# Tuning an antibody against UPF0235 protein FHY64_10160

An arginine reaches out from a strand of the target, UPF0235 protein FHY64_10160 from Rhodobacterales, to meet both an aspartate and a tyrosine of our starting antibody Fv. The site around it mixes charged side chains, small hydrophobic patches and exposed backbone.

Target sequence: MPDLSHLAEPGTEIAVRVTPKASRARIELADDGTVKVWVTVSPEGGKANDAVIRQLAKALGVPKTALTLVRGAASRDKVVRLDHSTWRRR

Starting antibody: VH: EVQLVQSGAEVKKPGESLKISCKGSGYPFFQYSMAWVRQMPGKGLEWMGMILLVKSIIRYSPSFQGQVTISADKSITTAYLQWSSLKASDTAMYYCARILPMFSDENHYWGQGTLVTVSS VL: DIVMTQTPLSSPVTLGQPASISCRSSQSFDEDEGDVYLSWLQQRPGQPPRLLIYKVSEKASGVPDRFSGSGAGTDFTLKISRVEAEDVGVYYCMQTKGKTYTFGGGTKVEIK

Folding the sequences together gives this model.
Amino acid sequence: MPDLSHLAEPGTEIAVRVTPKASRARIELADDGTVKVWVTVSPEGGKANDAVIRQLAKALGVPKTALTLVRGAASRDKVVRLDHSTWRRR
Amino acid sequence: EVQLVQSGAEVKKPGESLKISCKGSGYPFFQYSMAWVRQMPGKGLEWMGMILLVKSIIRYSPSFQGQVTISADKSITTAYLQWSSLKASDTAMYYCARILPMFSDENHYWGQGTLVTVSS
Amino acid sequence: DIVMTQTPLSSPVTLGQPASISCRSSQSFDEDEGDVYLSWLQQRPGQPPRLLIYKVSEKASGVPDRFSGSGAGTDFTLKISRVEAEDVGVYYCMQTKGKTYTFGGGTKVEIK
């Protein structure tokens, strides 16, 4: 699991590109600043979205509840917002 | 709100150096790329290159490789386009732009442009 | 280096009539898991460019319904169903798939 905690600024919106049905879960920061997320689950039924939020939260070092999917619920190109205040726990 | 504010118009002579700037605000500057685009008078848009700030990678269009220098100062959230020796053919409008390929208006912002005039 | 070729260079159009702008790429945009990163920009006189269409056919926020994009492979089209006075300007296709981005040469839309 890469450390992407440098992206964990309150209110930031994180561009994500998702590959569903991958052979293994992984996450990486692409050269253009896109966070690429591979999930093993299908894109159907919101399973991919849940897996993306879980993986992104781990990489950012924030709770899942600090992340909101703001665009691209049905797209492989998503935007996830890190909410402003409730996650800054030590 | 995202803003890209460029430095003011320049009038230069051939052979002089020049460094123009683009200050980004209202977003995490280091998460994104910054592109430079030339528009010669009466002509179309030409992508010159970009700096991929996340990994500090610079990519140039083949037409501009070795002709200009793209750089950034992360401490003041500013990208730069620089010539060591200007030519009259460098007379153009220069735009900075934040362009991420996968998203629309939230990831596609343009500066106001910097007019560079190079004449004897 | 992906070359983008636009036609026509100029499109004088009677107010209220359609306009159609073509963009051809030198390489096929293999769909990257269903997405093609082909965009259309509008540059009004004296203004910076703005995004109209992304991913071939998706309208950017605030873009009127009279604009539409289509295409696949190497051939892409921007259509304006009924040209209005504020549509005067230059339109560019743009690819953002490659390591380097490229614009088409531009198409000037004007009212005749």

Numbering is sequential along each chain, not by an antibody scheme. The light chain meets that arginine, target Arg17, along with target Arg76 and Asp77, while the heavy chain covers the rest of the site. All structures and outcomes here are computed, and real binding may differ. Each design is compared with the baseline, the best design so far.

## Heavy Gln31Leu/Ile57His/Ser104Asp and light Lys55Arg

What happens when four contacting residues change together?

Prediction: Computed binding goes down. In the baseline, heavy Gln31 hydrogen-bonds to target Leu7 and Thr12, heavy Ile57 rests against target Asp31, heavy Ser104 bonds to target Arg71, and light Lys55 pairs with target Asp77. Leucine cannot make glutamine's side-chain bonds, but the variant has no reliable placement and no swap can be singled out.

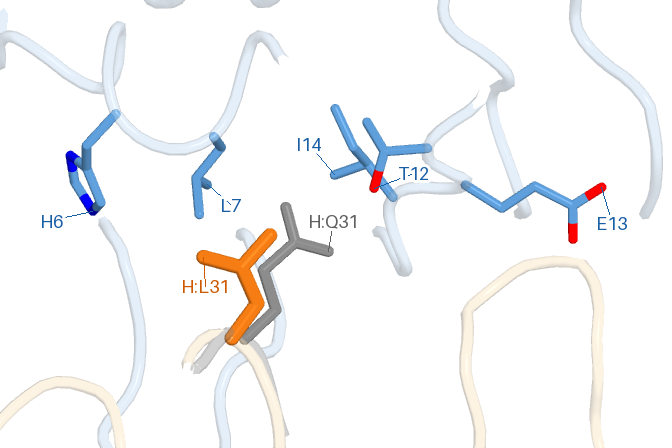
Heavy Gln31Leu overlaid on the baseline near target Leu7 and Thr12, with the old side chain gray, the new one orange and target residues blue. These views use one predicted model apiece and draw its polar contacts as dashes; the text counts only contacts that most of the models share.

## Heavy Val54Gln

How does a longer, polar side chain fare in CDR-H2?

Prediction: Predicted binding is reduced. Heavy Val54 lies against target Leu29 and Gly33. The variant's position is uncertain, but glutamine is plausibly too long or too polar for this patch.

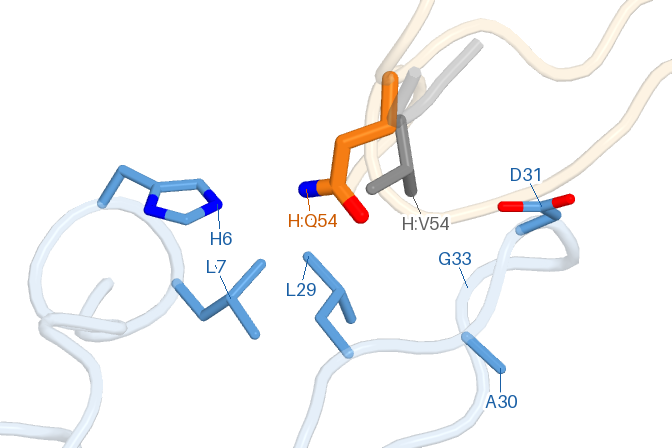
Heavy Val54Gln overlaid near target Leu29 and Gly33.

## Heavy Tyr27Gln/Gln31Asn

What do two smaller side chains do in CDR-H1?

Prediction: Computed binding goes up, and both swaps enter the baseline. Heavy position 27 has no steady contact before or after. Heavy Asn31 still touches target Leu7 but lacks glutamine's hydrogen bonds. Nearby packing rearranges, with heavy Leu52 taking over target Leu29 and Gly33 from heavy Val54. These contacts do not clearly explain the gain.

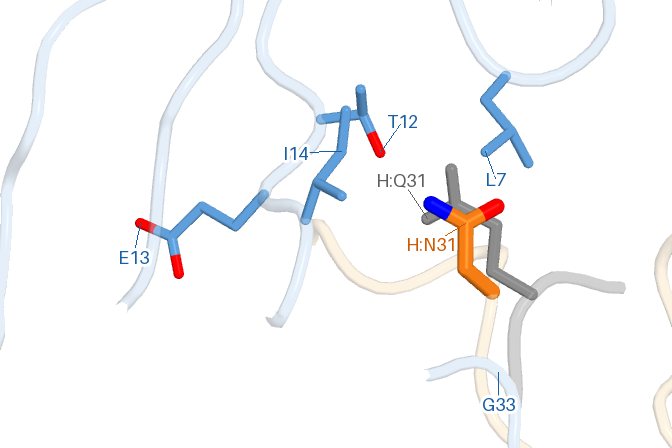
Heavy Gln31Asn beside target Leu7 and Thr12.

## Heavy Leu52Phe and light Tyr37His

What follows from adding one ring and shrinking another?

Prediction: The pair reduces predicted binding. Heavy Leu52 fits against target Leu29, Asp31 and Gly33, while light Tyr37 hydrogen-bonds to target Arg17 and Asp77. Phenylalanine may crowd its site, or histidine may fall short of its partners; the modelled complex is too uncertain to tell.

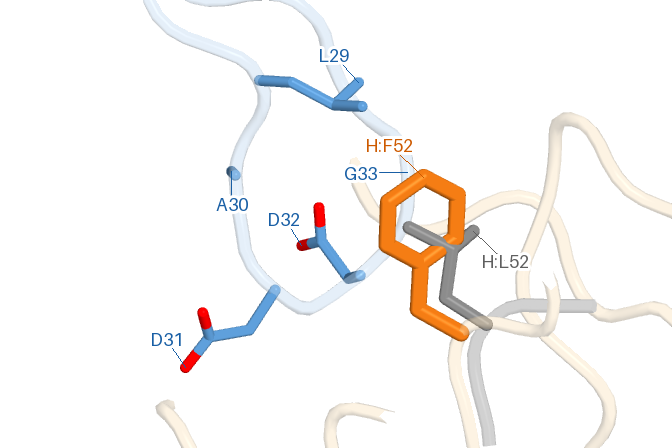
Heavy Leu52Phe beside target Leu29, Asp31 and Gly33.

## Heavy Asn31Leu/Leu52Lys/Glu106Asn and light Asp35Glu

How does the interface respond when its charges are rearranged?

Prediction: Computed binding goes down sharply. Heavy Glu106Asn removes the charge that pairs with target Arg71, and heavy Leu52Lys puts a charge in a packing position. The other swaps alter partners of target Leu7 and Arg17. With no dependable structure, any could contribute.

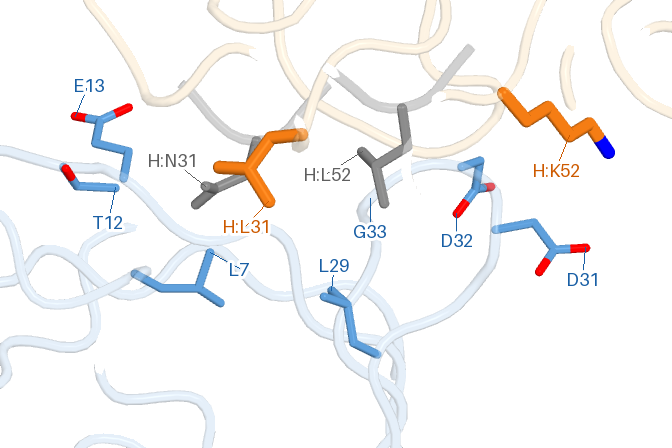
Heavy Asn31Leu/Leu52Lys near target Leu7, Leu29 and Asp31.

## Heavy Leu52Phe/Glu106Pro

What if phenylalanine comes with a proline in CDR-H3?

Prediction: Predicted binding is greatly reduced. Proline cannot keep the salt bridge to target Arg71 and may distort the loop, while phenylalanine again replaces the leucine beside target Gly33. Both explanations are inferences, since the variant cannot be placed reliably.

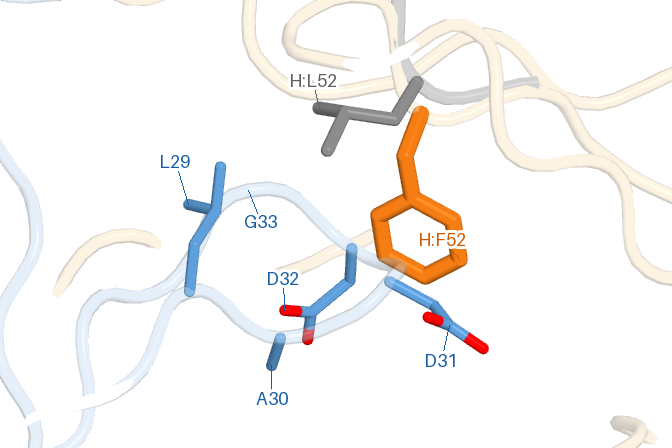
Heavy Leu52Phe overlaid near target Leu29, Asp31 and Gly33.

## Heavy Leu52Gly and light Gly34Ser/Asp35Thr/Tyr101Asn

What about removing that leucine's side chain, alongside three light-chain swaps?

Prediction: Computed binding falls. Glycine offers no side chain for packing, and threonine cannot replace light Asp35's salt bridge to target Arg17. Light Gly34 and Tyr101 only graze the target, making them less obvious causes, though the new contacts are unresolved.

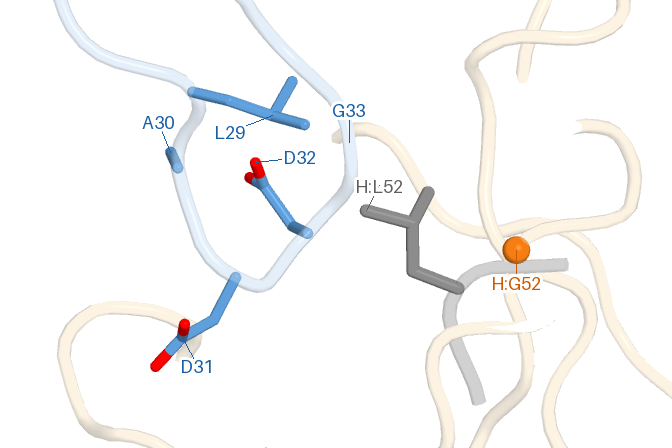
Heavy Leu52Gly beside target Leu29, Asp31 and Gly33.

## Heavy Val54Met/Lys55Ser

What comes of lengthening one CDR-H2 residue and shortening its neighbor?

Prediction: There is a large drop in predicted binding. In this baseline, heavy Val54 touches target His6 and Leu7, and heavy Lys55 touches target His6 and Leu29. Methionine may crowd the patch or serine may leave a gap, but no trustworthy arrangement emerges.

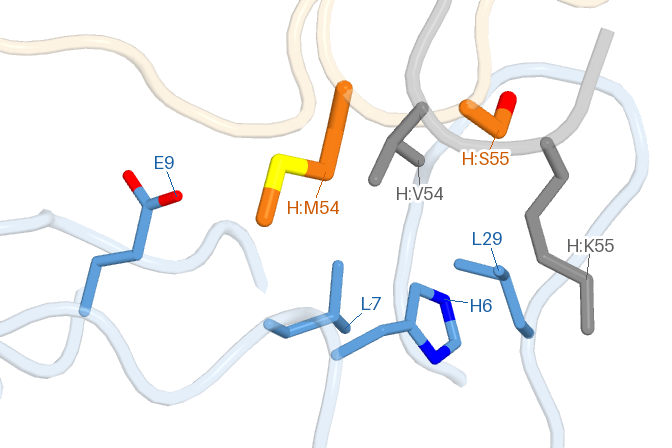
Heavy Val54Met/Lys55Ser near target His6, Leu7 and Leu29.

## Heavy Ser33Gln

Does extra reach matter for this polar CDR-H1 residue?

Prediction: Predicted binding is improved, and the swap joins the baseline. Serine simply rests against target Asp32, whereas glutamine hydrogen-bonds to its backbone. The longer amide probably reaches a partner that serine cannot. Packing also adjusts elsewhere, bringing heavy Pro28 against target Gly11.

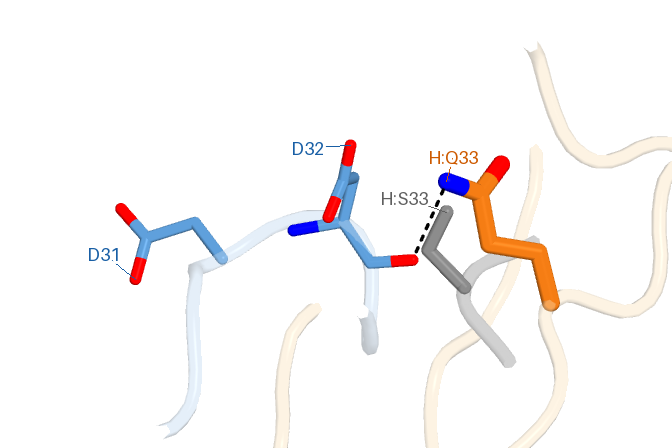
Heavy Ser33Gln beside target Asp31 and Asp32.

## Heavy Pro28Tyr/Val54Tyr

How do two tyrosines compare with two compact residues?

Prediction: Computed binding goes down steeply. Heavy Tyr28 keeps proline's contact with target Gly11, but heavy Tyr54 trades target Leu7 and Leu29 for His6. Light Glu33 also loses its salt bridge to target Arg76. This design alone cannot separate the swaps.

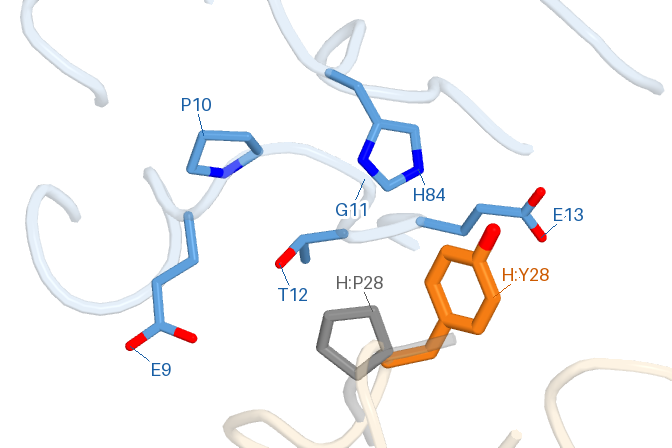
Heavy Pro28Tyr near target Glu9, Gly11 and Glu13.

## Heavy Val54Tyr

What does this tyrosine do by itself?

Prediction: It greatly reduces predicted binding. Heavy Tyr54 touches target His6 and Leu29 but loses Leu7, and light Asp32 loses a backbone hydrogen bond to target Arg17. Glutamine, methionine and tyrosine all exceed valine in size, which suggests limited room here.

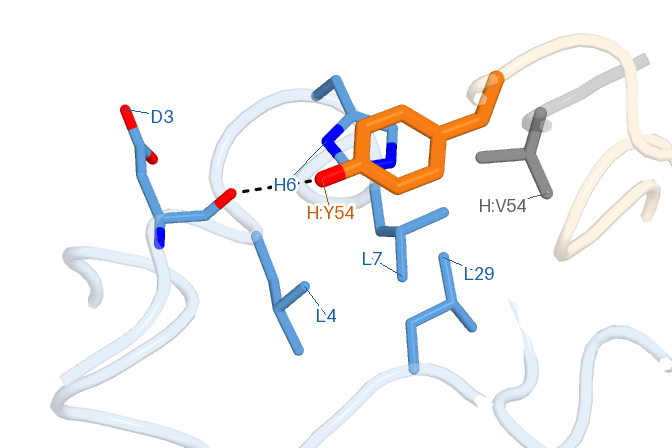
Heavy Val54Tyr among target His6, Leu7 and Leu29.

## Heavy Gln33Asn/Met102Tyr

What results from a shorter amide in CDR-H1 and a ring in CDR-H3?

Prediction: Computed binding goes down. Heavy Tyr102 keeps methionine's contact with target Arg17 and adds target Thr34, but heavy Asn33 only brushes target Asp32. Losing that backbone bond is a plausible cause, though the tyrosine may contribute.

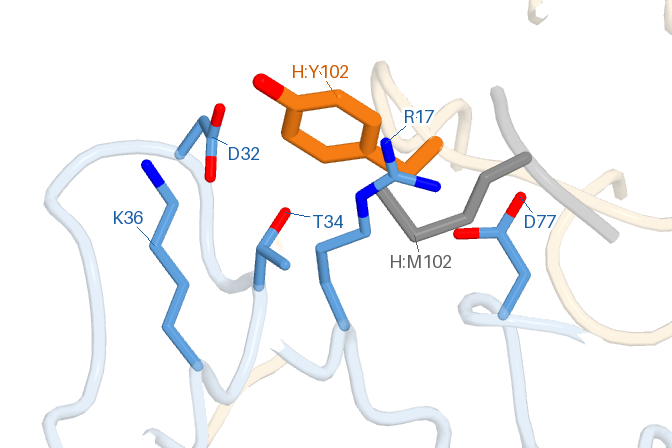
Heavy Met102Tyr near target Arg17 and Thr34.

## Heavy Pro28Tyr/Lys55Leu/Glu106Lys/Asn107Leu

What happens when four swaps include one removed charge and one reversed charge?

Prediction: Predicted binding is much reduced. Heavy Leu55 still touches target Leu29 but loses lysine's bond to that backbone and its salt bridge to target Asp31. Heavy Lys106 pairs with target Glu13 instead of Arg71. The antibody shifts, with heavy Tyr28 and Leu107 merely skimming the target. The new salt bridge apparently cannot offset the losses.

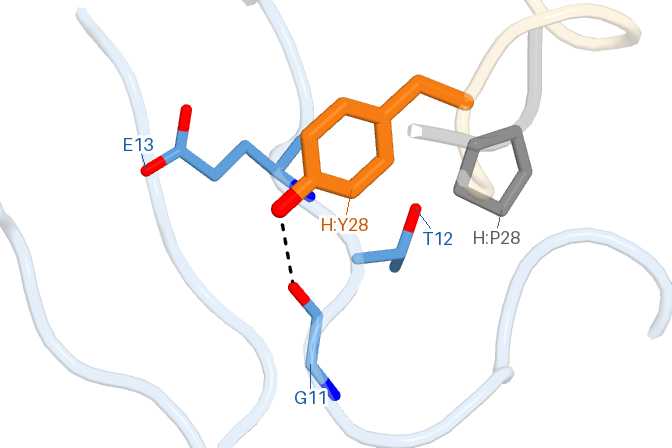
Heavy Pro28Tyr near target Gly11, Thr12 and Glu13, with the old binder overlaid on the new pose.

## Heavy Phe29Leu/Leu52Phe/Ile57Asp/Met102Val

How does a design with swaps in all three heavy loops fare?

Prediction: Computed binding drops a long way. Heavy Leu29 gains contacts with target Glu13, Ile14 and Ala15, and heavy Val102 stays on target Arg17. However, heavy Phe52 loses target Gly33, and heavy Asp57 scarcely meets target Asp31, where isoleucine packed. Repulsion between these aspartates and a poorly fitting ring are plausible causes.

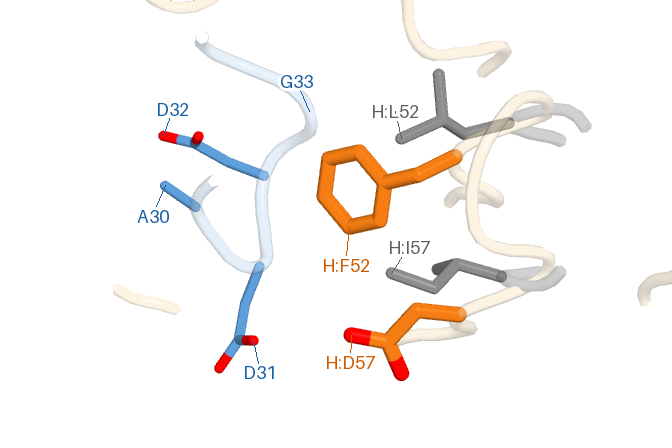
Heavy Leu52Phe/Ile57Asp beside target Asp31, Asp32 and Gly33.

## Heavy Pro28Tyr/Phe29Val/Phe30Val/Met102Val

What if three consecutive CDR-H1 residues change along with one in CDR-H3?

Prediction: Predicted binding is greatly improved, and all four swaps enter the baseline. Heavy Tyr28 and Val30 both form backbone-to-backbone hydrogen bonds with target Glu13. The tyrosine also bonds to target Glu9 and lies against target Thr12. Heavy Val29 covers target Glu13, Ile14 and Ala15, where phenylalanine had no steady contact. Heavy Val30 retains target Leu7, and heavy Val102 touches target Asp77 as well as Arg17.

Valine favors extended backbone, and replacing proline frees a backbone NH, so the loop may now pair with the target like an added strand. No swap earns the credit alone: heavy Pro28Tyr and Met102Val also appear in designs with reduced predicted binding.

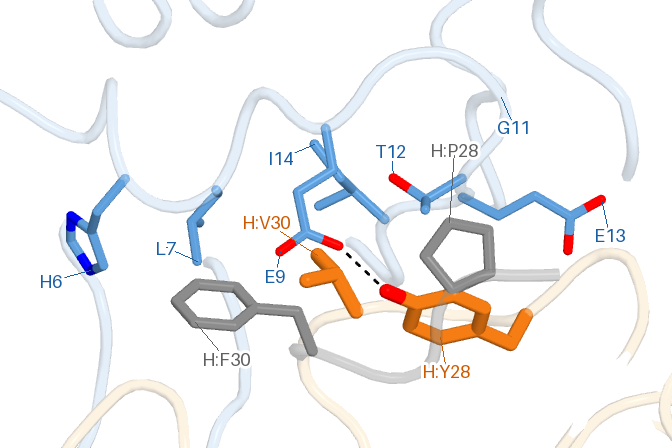
Heavy Pro28Tyr/Phe30Val near target Leu7, Glu9, Thr12 and Glu13.

## What this target wants from a binder

The best design carries heavy Tyr27Gln/Pro28Tyr/Phe29Val/Phe30Val/Gln31Asn/Ser33Gln/Met102Val with an unchanged light chain. Its interface is confidently modelled, and its computed binding is far above the start.

Final antibody: VH: EVQLVQSGAEVKKPGESLKISCKGSGQYVVNYQMAWVRQMPGKGLEWMGMILLVKSIIRYSPSFQGQVTISADKSITTAYLQWSSLKASDTAMYYCARILPVFSDENHYWGQGTLVTVSS VL: DIVMTQTPLSSPVTLGQPASISCRSSQSFDEDEGDVYLSWLQQRPGQPPRLLIYKVSEKASGVPDRFSGSGAGTDFTLKISRVEAEDVGVYYCMQTKGKTYTFGGGTKVEIK

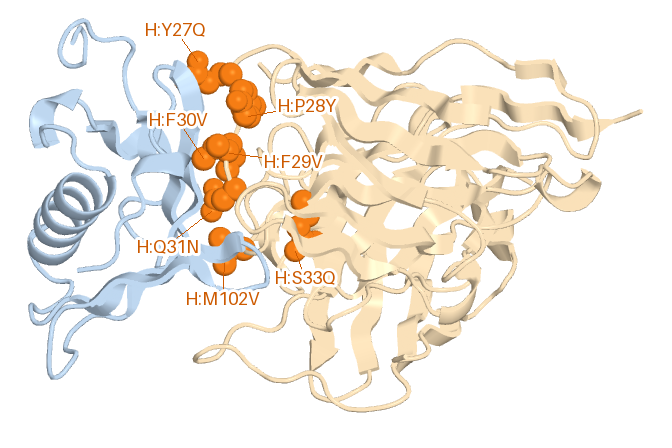
The final complex, with the target pale blue, the binder pale orange and side chains that differ from the start as orange spheres.

The predictions favor a CDR-H1 that pairs with the backbone of target Glu13, achieved here with tyrosine, valine and valine at heavy positions 28 to 30. At heavy position 33, they favor an amide long enough to reach the backbone of target Asp32.

In CDR-H2, they favor aliphatic heavy Leu52, Val54 and Ile57 against target Leu7 and the stretch from Leu29 to Gly33. The preferred design also keeps its charge pairs: heavy Lys55 with target Asp31, heavy Glu106 with target Arg71, light Asp32 and Asp35 with target Arg17, light Glu33 with target Arg76, and light Lys55 with target Asp77.

The clearest thing to avoid is a larger side chain at heavy position 54, where single swaps reduce predicted binding. Replacing heavy Leu52, Lys55 or Glu106 is also disfavored, although that evidence comes only from combined swaps.